Scientist: The target is an NlpC/P60 domain-containing protein from a Candidatus Saccharibacteria bacterium.

Target sequence: MPSDIEQARLNGTNCYGLAALVCWHLFAQKLPRTMRGYEMFHDDRHFRRVDQEAPAVGDLVWLGYRGQERNVTSFIPQFNQFGWLQNWRDFPVNHVGIVASTDEADPLILHASQEKHGTTIEPLSVIQTAKRYAQQYARQRLRAA

Starting minibinder: MKVDEERIDEYEEFLRENAGRPLTDDERRFLRRQVRGMSRTEGAIFLLFMQATNPDGALSEILRFFERRRVARA

In silico complex, binder last:
Amino acid sequence: MPSDIEQARLNGTNCYGLAALVCWHLFAQKLPRTMRGYEMFHDDRHFRRVDQEAPAVGDLVWLGYRGQERNVTSFIPQFNQFGWLQNWRDFPVNHVGIVASTDEADPLILHASQEKHGTTIEPLSVIQTAKRYAQQYARQRLRAA
Amino acid sequence: MKVDEERIDEYEEFLRENAGRPLTDDERRFLRRQVRGMSRTEGAIFLLFMQATNPDGALSEILRFFERRRVARA
């Protein structure tokens, strides 16, 4: 049985790759070739957390399975002496998409969809329902170069 | 900041090439209006979507996206 992180890595060649393409081609930031999908979620060098800010076009939206989530809004990151996130397992990431159009309640998300067999844009609520993802989600924004 | 007029023609040509059929005049007018209303960042992400999406049914996906966006912003 795959772990939440392992599942996100296995399913995320398309979804993580899409997010990396956005960084490279739209925001002129090429992520390191050695960066894995779970490392992207936990990266503080290229991204900052924006969960307490209004959604903006280009934000990464990270989703995890319902029933395995902790309260994401109460998630408090803990870092070791080398700056690596130690408690990343508390947020059960499985998928990533990109905000393509803002809506305060239900933004439109560019993502690689298994259900659609390809890259599509869907409301966040549709994605969450179809995959039984948690209502809570985490957002990152690329740091200015 | 809005998409430039020259880029609107570029977006329309891309949509026509990937539609799998001719665009109707109504579809053409709708698409041009929606593209013209996008910020440069929205336009860039949309262009990436068009390049990455499955060409089968791409026009339907694109029309659905713009209709959803139009309703959300109304």
């Amino acid at each position: 049985m795959p772990s939440d992180i392992e599942q996100a890595r296995l399913n995320g060649t398309n979804c993580y790759g899409l997010a990396a393409l956005v960084c490279w081609h739209l925001f002129a930031q090429k992520l390191p070739r050695t960066m894995r999908g779970y490392e992207m979620f936990h990266d503080d060098r290229h991204f900052r957390r924006v969960d307490q800010e209004a959604p903006a076009v280009g934000d990464l939206v990270w989703l995890g399975y319902r029933g395995q989530e902790r309260n994401v809004t109460s998630f408090i990151p803990q870092f070791n002496q080398f700056g690596w996130l130690q408690n990343w397992r508390d947020f059960p990431v499985n998928h990533v998409g990109i905000v393509a159009s803002t809506d305060e309640a239900d933004p439109l998300i560019l993502h690689a969809s298994q259900e659609k067999h390809g890259t599509t844009i869907e409301p966040l609520s549709v994605i969450q329902t179809a995959k039984r993802y948690a209502q809570q989600y985490a957002r990152q924004r690329l740091r200015a170069a | 900041m809005k998409v430039d007029e020259e880029r609107i023609d570029e977006y329309e040509e891309f949509l026509r090439e990937n539609a799998g059929r001719p665009l109707t005049d109504d579809e053409r007018r709708f698409l041009r209006r929606q593209v013209r209303g996008m910020s440069r960042t929205e336009g860039a992400i949309f262009l990436l979507f068009m390049q990455a999406t499955n060409p089968d049914g791409a026009l339907s996906e694109i029309l659905r996206f713009f209709e959803r966006r139009r309703v959300a912003r109304a």

Every structure and binding outcome here is predicted rather than measured.

Does Ile45→Lys weaken the binder's interaction with the target?

Colleague: Yes, the predicted interaction is far weaker. Ile45, on the binder's third helix, rests against the target's Leu26, Val57 and Ala100. Lysine brings a charge into that nonpolar patch, which probably explains why no reliable complex emerges.

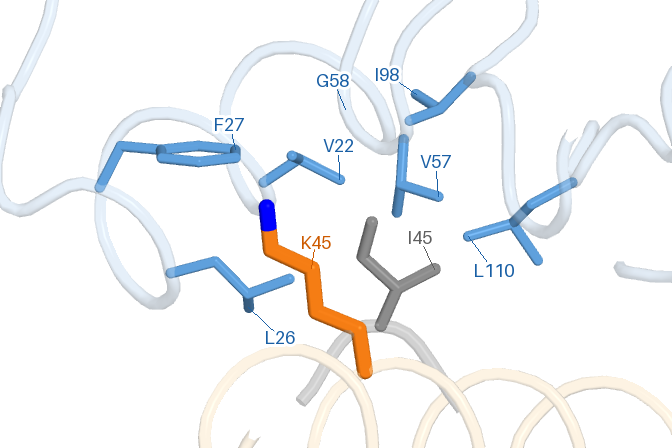
Ile45→Lys overlaid on the parent's pose near target Leu26, Val57 and Leu110, with the old side chain gray, the new one orange and target residues blue. In every panel, a dashed line is a polar contact in that particular model; the text counts only contacts that most of the models share.

Scientist: Should Ala44→Ser + Phe65→His go into affinity maturation?

Colleague: No, the pair is predicted to undermine binding badly, leaving the placement uncertain. In the parent, Ala44 touches target Leu26, while Phe65, on the fourth helix, lies against target Ser101, Leu108 and Ile121. Both mutations add polarity at largely hydrophobic contacts, so either could be responsible.

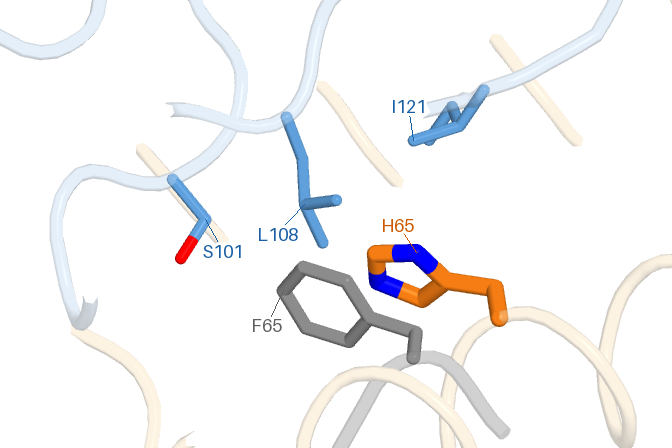
Phe65→His with target Ser101, Leu108 and Ile121.

Scientist: Is Thr53→Leu bad news for binding?

Colleague: Yes, predicted binding suffers. Thr53, in a binder loop, hydrogen-bonds to the backbone of target Thr119. Leucine has no hydroxyl and only grazes that residue. The binder's Ile45 also loses target Val57, and its Phe49 loses Thr119, suggesting that the hydrogen bond helps seat the neighboring helix.

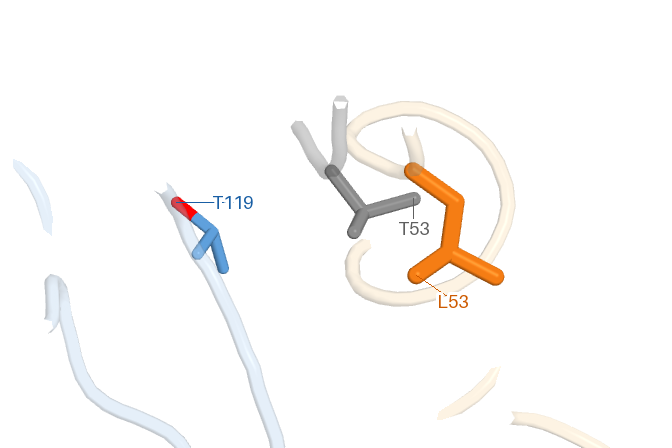
Thr53→Leu beside target Thr119.

Scientist: Is Phe49→Ile likely to make the binder stickier?

Colleague: No, it is predicted to be far less sticky, with no convincing docked arrangement. Phe49 reaches from the third helix across the target's strand residues Leu110, Thr119, Thr120 and Ile121. Isoleucine is hydrophobic too, but its shorter, branched shape probably cannot cover what a flat ring does.

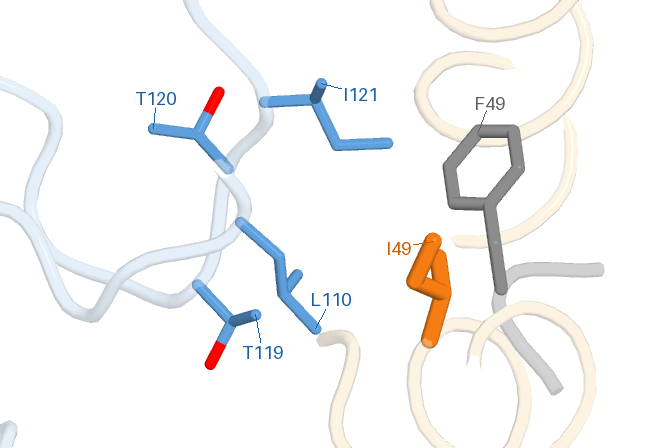
Phe49→Ile with target Leu110, Thr119, Thr120 and Ile121.

Scientist: Would you call Glu61→Phe a gain, a loss or neutral?

Colleague: A large predicted loss. Glu61, on the fourth helix, forms a salt bridge with target Lys116 and a hydrogen bond with Thr120. Phenylalanine can make neither, and its bulky ring may suit this polar spot poorly. The variant has no dependable pose to show which matters more.

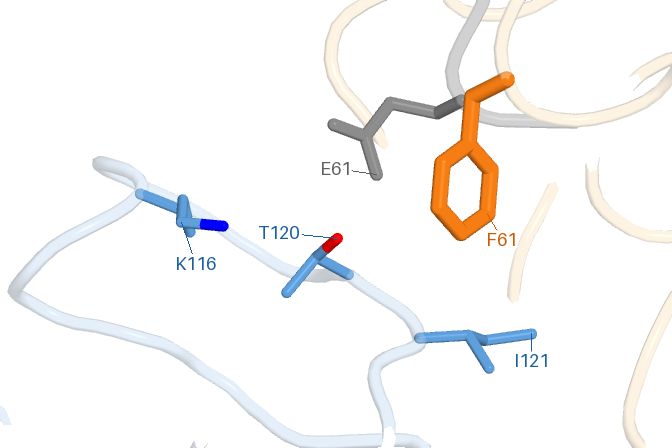
Glu61→Phe near target Lys116, Thr120 and Ile121.

Scientist: If we swap in Glu42→Asp, does the binder hold on any differently?

Colleague: Yes, it loses much of its predicted hold and has no well-defined position on the target. Glu42, on the third helix, leans against target Val57. Aspartate keeps the charge but is one methylene shorter and less favorable in helices, so reach or helix stability may be the issue.

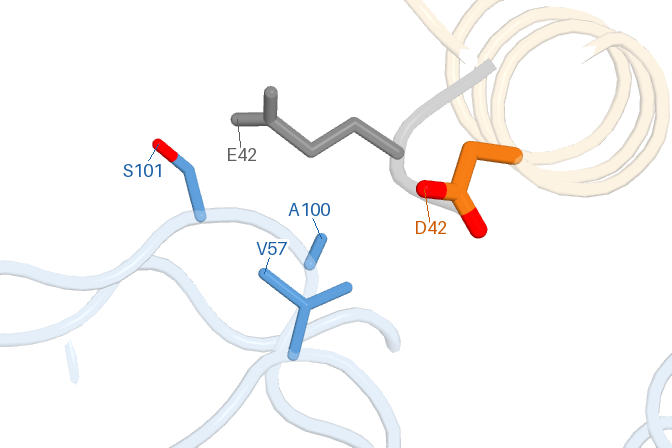
Glu42→Asp overlaid on the parent's pose near target Val57, Ala100 and Ser101.

Scientist: Does Glu61→Pro weaken the interaction?

Colleague: Yes, the modelled interaction is much weaker, and the docking is unresolved. Proline cannot supply glutamate's polar links to target Lys116 and Thr120. It also lacks a backbone amide hydrogen, so it may distort the fourth helix.

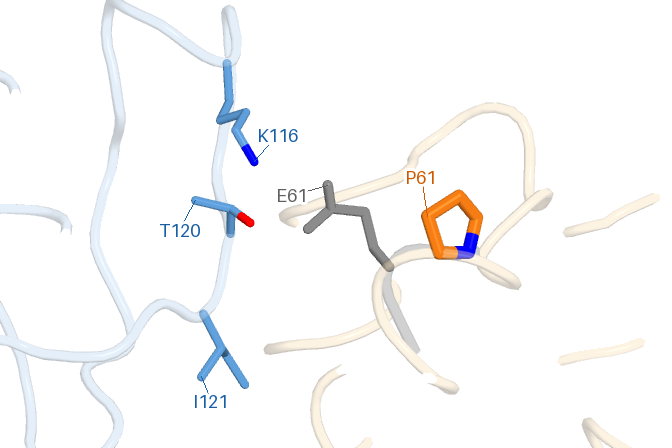
Glu61→Pro overlaid on the parent's pose near target Lys116, Thr120 and Ile121.

Scientist: Does Arg69→Ala belong in an affinity-maturation round?

Colleague: No, it is expected to hurt binding severely. Arg69, on the fourth helix, lies against target Ser101, and trimming it to a methyl group leaves no trustworthy complex. That one contact hardly explains so large an effect, though the arginine's length or charge could matter in other ways.

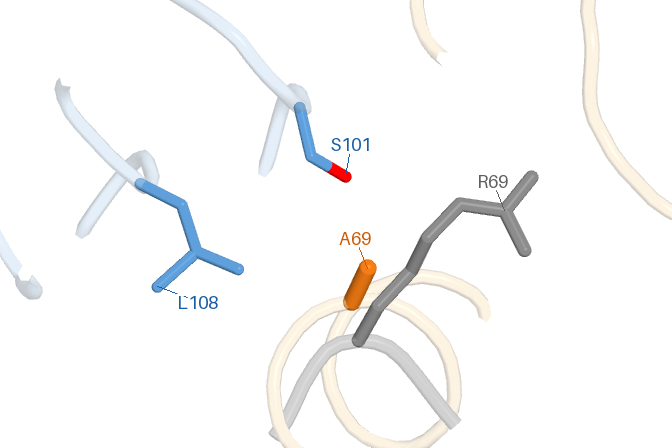
Arg69→Ala overlaid on the parent's pose near target Ser101 and Leu108.

Scientist: Is Thr41→Trp + Phe49→Glu bad news?

Colleague: Yes, computed binding drops sharply, with no settled pose. The binder's Thr41 sits against target Phe27 and Val57, where tryptophan might be crowded. Glutamate at 49 replaces the ring covering target Leu110 and Ile121 with a charge. That looks costly, but the two effects can't be separated.

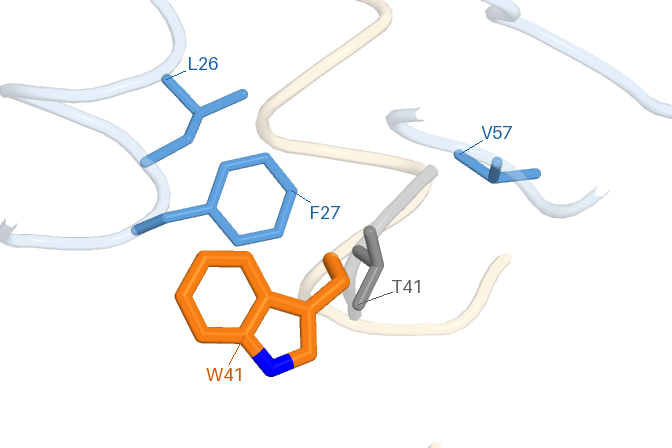
Thr41→Trp overlaid on the parent's pose near target Leu26, Phe27 and Val57.

Scientist: Is Ala52→Val likely to make it stickier?

Colleague: Yes, it is predicted to be stickier, and this variant becomes the parent. Both residues touch target Thr119 from the end of the third helix. The partner is unchanged, so valine's two extra carbons presumably fill the space more snugly.

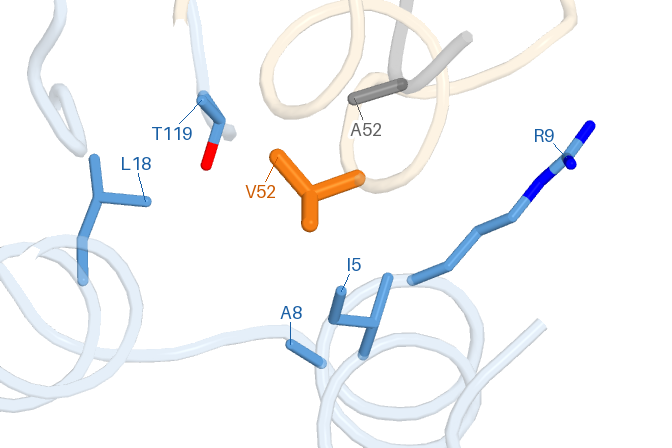
Ala52→Val with target Ile5, Ala8, Arg9, Leu18 and Thr119.

Scientist: How would you label Thr41→Arg + Arg68→Trp: gain, loss or neutral?

Colleague: A predicted gain, and both mutations carry forward. In this parent, Thr41 touches only target Val57, whereas arginine also reaches Phe27, plausibly using its long hydrocarbon stem. On the fourth helix, Trp68 keeps the old arginine's contacts with target Leu108 and Pro123 and adds Glu122, as a broad ring might. The binder's Arg69 also switches from resting against target Ser101 to hydrogen-bonding with it. Either mutation, or both, could supply the benefit.

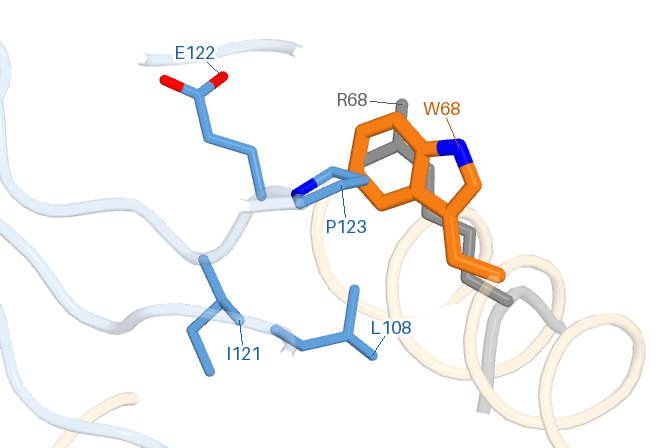
Arg68→Trp with target Leu108, Ile121, Glu122 and Pro123.

Scientist: With Glu61→Ser + Arg64→Tyr swapped in, does the hold change?

Colleague: Yes, the predicted hold is far poorer, so the parent stays. Glu61 hydrogen-bonds to target Thr120, which serine scarcely reaches. Tyrosine at 64, also on the fourth helix, removes a positive charge near target Lys116 and settles against Pro123. That sounds helpful, but the binder's Trp68 loses target Glu122, and its Arg69 loses the bond to Ser101. The pair may shift this helix unfavorably.

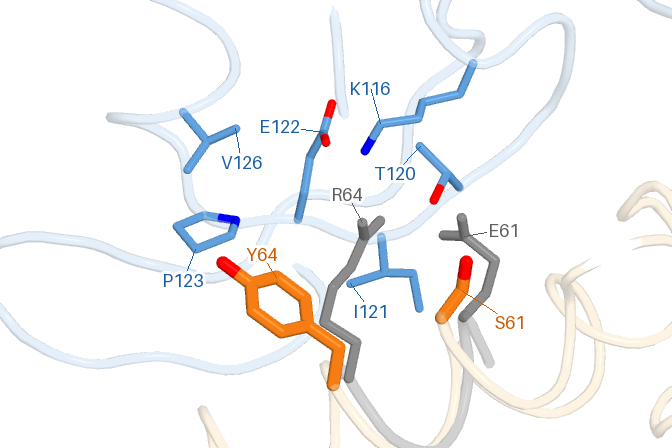
Glu61→Ser + Arg64→Tyr with target Lys116, Thr120, Glu122 and Pro123.

Scientist: Does Phe49→Tyr + Glu61→Asn weaken the interaction?

Colleague: No, the predicted interaction tightens, and this becomes the parent. Tyr49 keeps an aromatic ring against target Leu110, Thr119, Thr120 and Ile121. Asn61 gives up the hydrogen bond to Thr120 and only brushes it, and the binder's Arg69 loses its bond to target Ser101. The contacts don't explain the gain or say which mutation provides it. They do suggest that neither hydrogen bond is indispensable, so losing them may not be why the previous variant fares poorly.

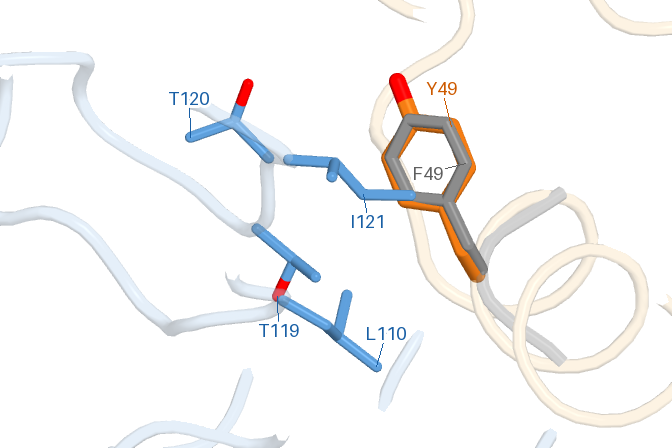
Phe49→Tyr with target Leu110, Thr119, Thr120 and Ile121.

Scientist: Should we take Glu17→Ala + Tyr49→Lys into affinity maturation?

Colleague: No, predicted binding falls steeply, and no credible complex forms. Glu17, on the binder's first helix, has no consistent contact with the target. Lysine at 49 is the likelier cause, since it trades the ring on target Leu110 and Ile121 for a flexible, charged chain, but an indirect effect of Ala17 remains possible.

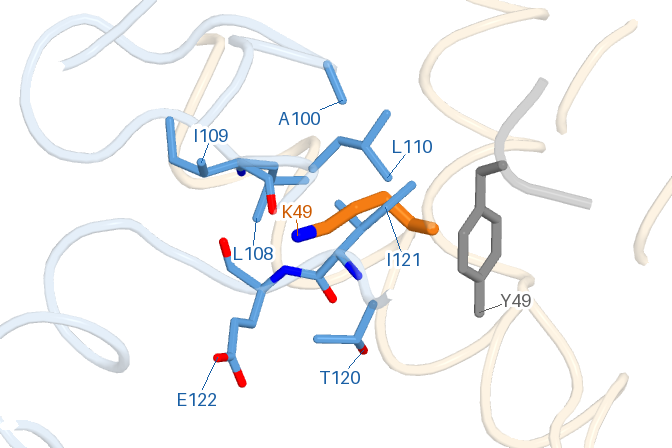
Tyr49→Lys overlaid on the parent's pose near target Leu110, Thr120 and Ile121.

Scientist: And Phe14→Leu + Phe46→Tyr, is that bad news for binding?

Colleague: Yes, modelled binding suffers greatly. Position 14, on the first helix, makes no lasting target contact with either side chain. Phe46, on the third helix, just skims target Ile121, and tyrosine loses even that. So small a contact change doesn't account for the result; perhaps these phenylalanines support the binder's own fold.

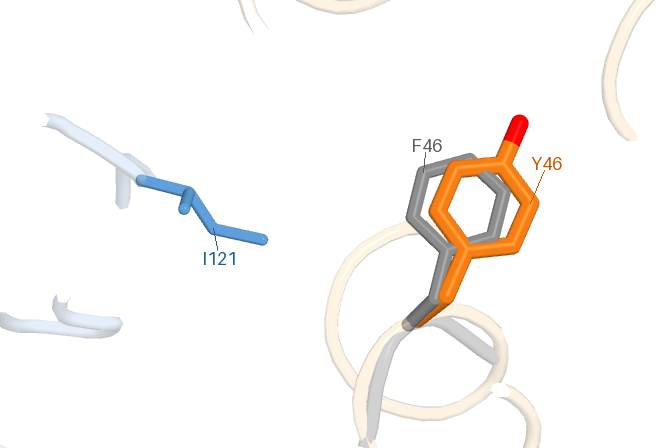
Phe46→Tyr near target Ile121.

Scientist: Is Glu42→Asp + Tyr49→Arg likely to make the binder stickier?

Colleague: No, it is expected to be much less sticky, with no reliable placement. In this parent, Glu42 touches target Val57 and hydrogen-bonds to Ser101, which aspartate may be too short to do. Arginine puts a charge where Tyr49 covers target Leu110 and Ile121. Asp42 alone is already damaging in the starting design, so Arg49's share is unclear.

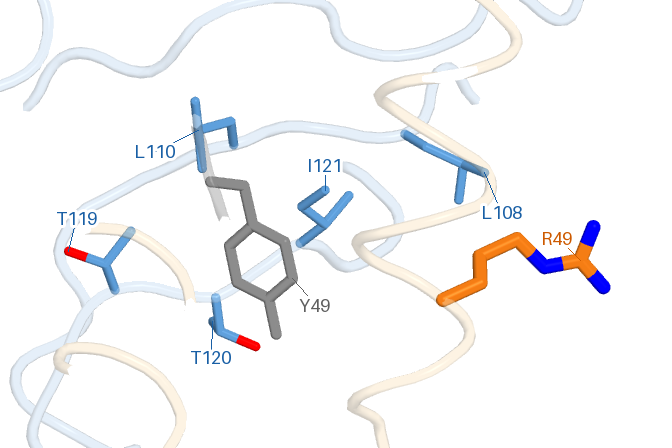
Tyr49→Arg overlaid on the parent's pose near target Leu110, Thr119 and Ile121.

Scientist: Which design comes out best overall?

Colleague: The one carrying Thr41→Arg + Phe49→Tyr + Ala52→Val + Glu61→Asn + Arg68→Trp. It is predicted to bind far better than the starting design, and its interface is modelled with confidence.

Final sequence: MKVDEERIDEYEEFLRENAGRPLTDDERRFLRRQVRGMSRREGAIFLLYMQVTNPDGALSNILRFFEWRRVARA

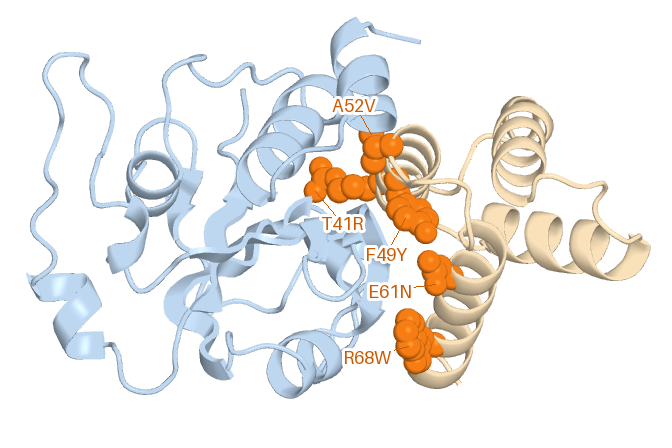
The whole final complex, with the target pale blue, the binder pale orange and side chains that differ from the start as orange spheres.

Scientist: So what does this target want from a binder?

Colleague: The predictions favor a largely nonpolar face on the binder's third helix. Ala44, Ile45 and Leu48 share target Leu26, with Ile45 extending to Val57, Ala100 and Leu110, and Leu48 to Ile5, Leu21 and Val22. Position 49 does best with an aromatic ring across target Leu110 and Thr119 through Ile121. Valine is preferred to alanine at 52, and Thr53 supplies a hydrogen bond to the target's Thr119 backbone. At the helix's other end, long side chains fit: Arg41 against target Phe27 and Val57, and Glu42 reaching Val57 and Ser101.

On the fourth helix, the favored design has Phe65 against target Leu108 and Ile121, and Trp68 against Leu108, Glu122 and Pro123. It retains Arg69 and accommodates polar asparagine at 61. Arg41, Tyr49, Asn61 and Trp68 all arrive in pairs, so their individual value is uncertain.

The predictions argue against lysine at 45, aspartate at 42, leucine at 53, phenylalanine or proline at 61, and alanine at 69. Every variant without an aromatic ring at 49 fares badly, though the charged replacements come with other mutations. Changing Phe14 and Phe46 together also looks costly, despite how little they touch the target.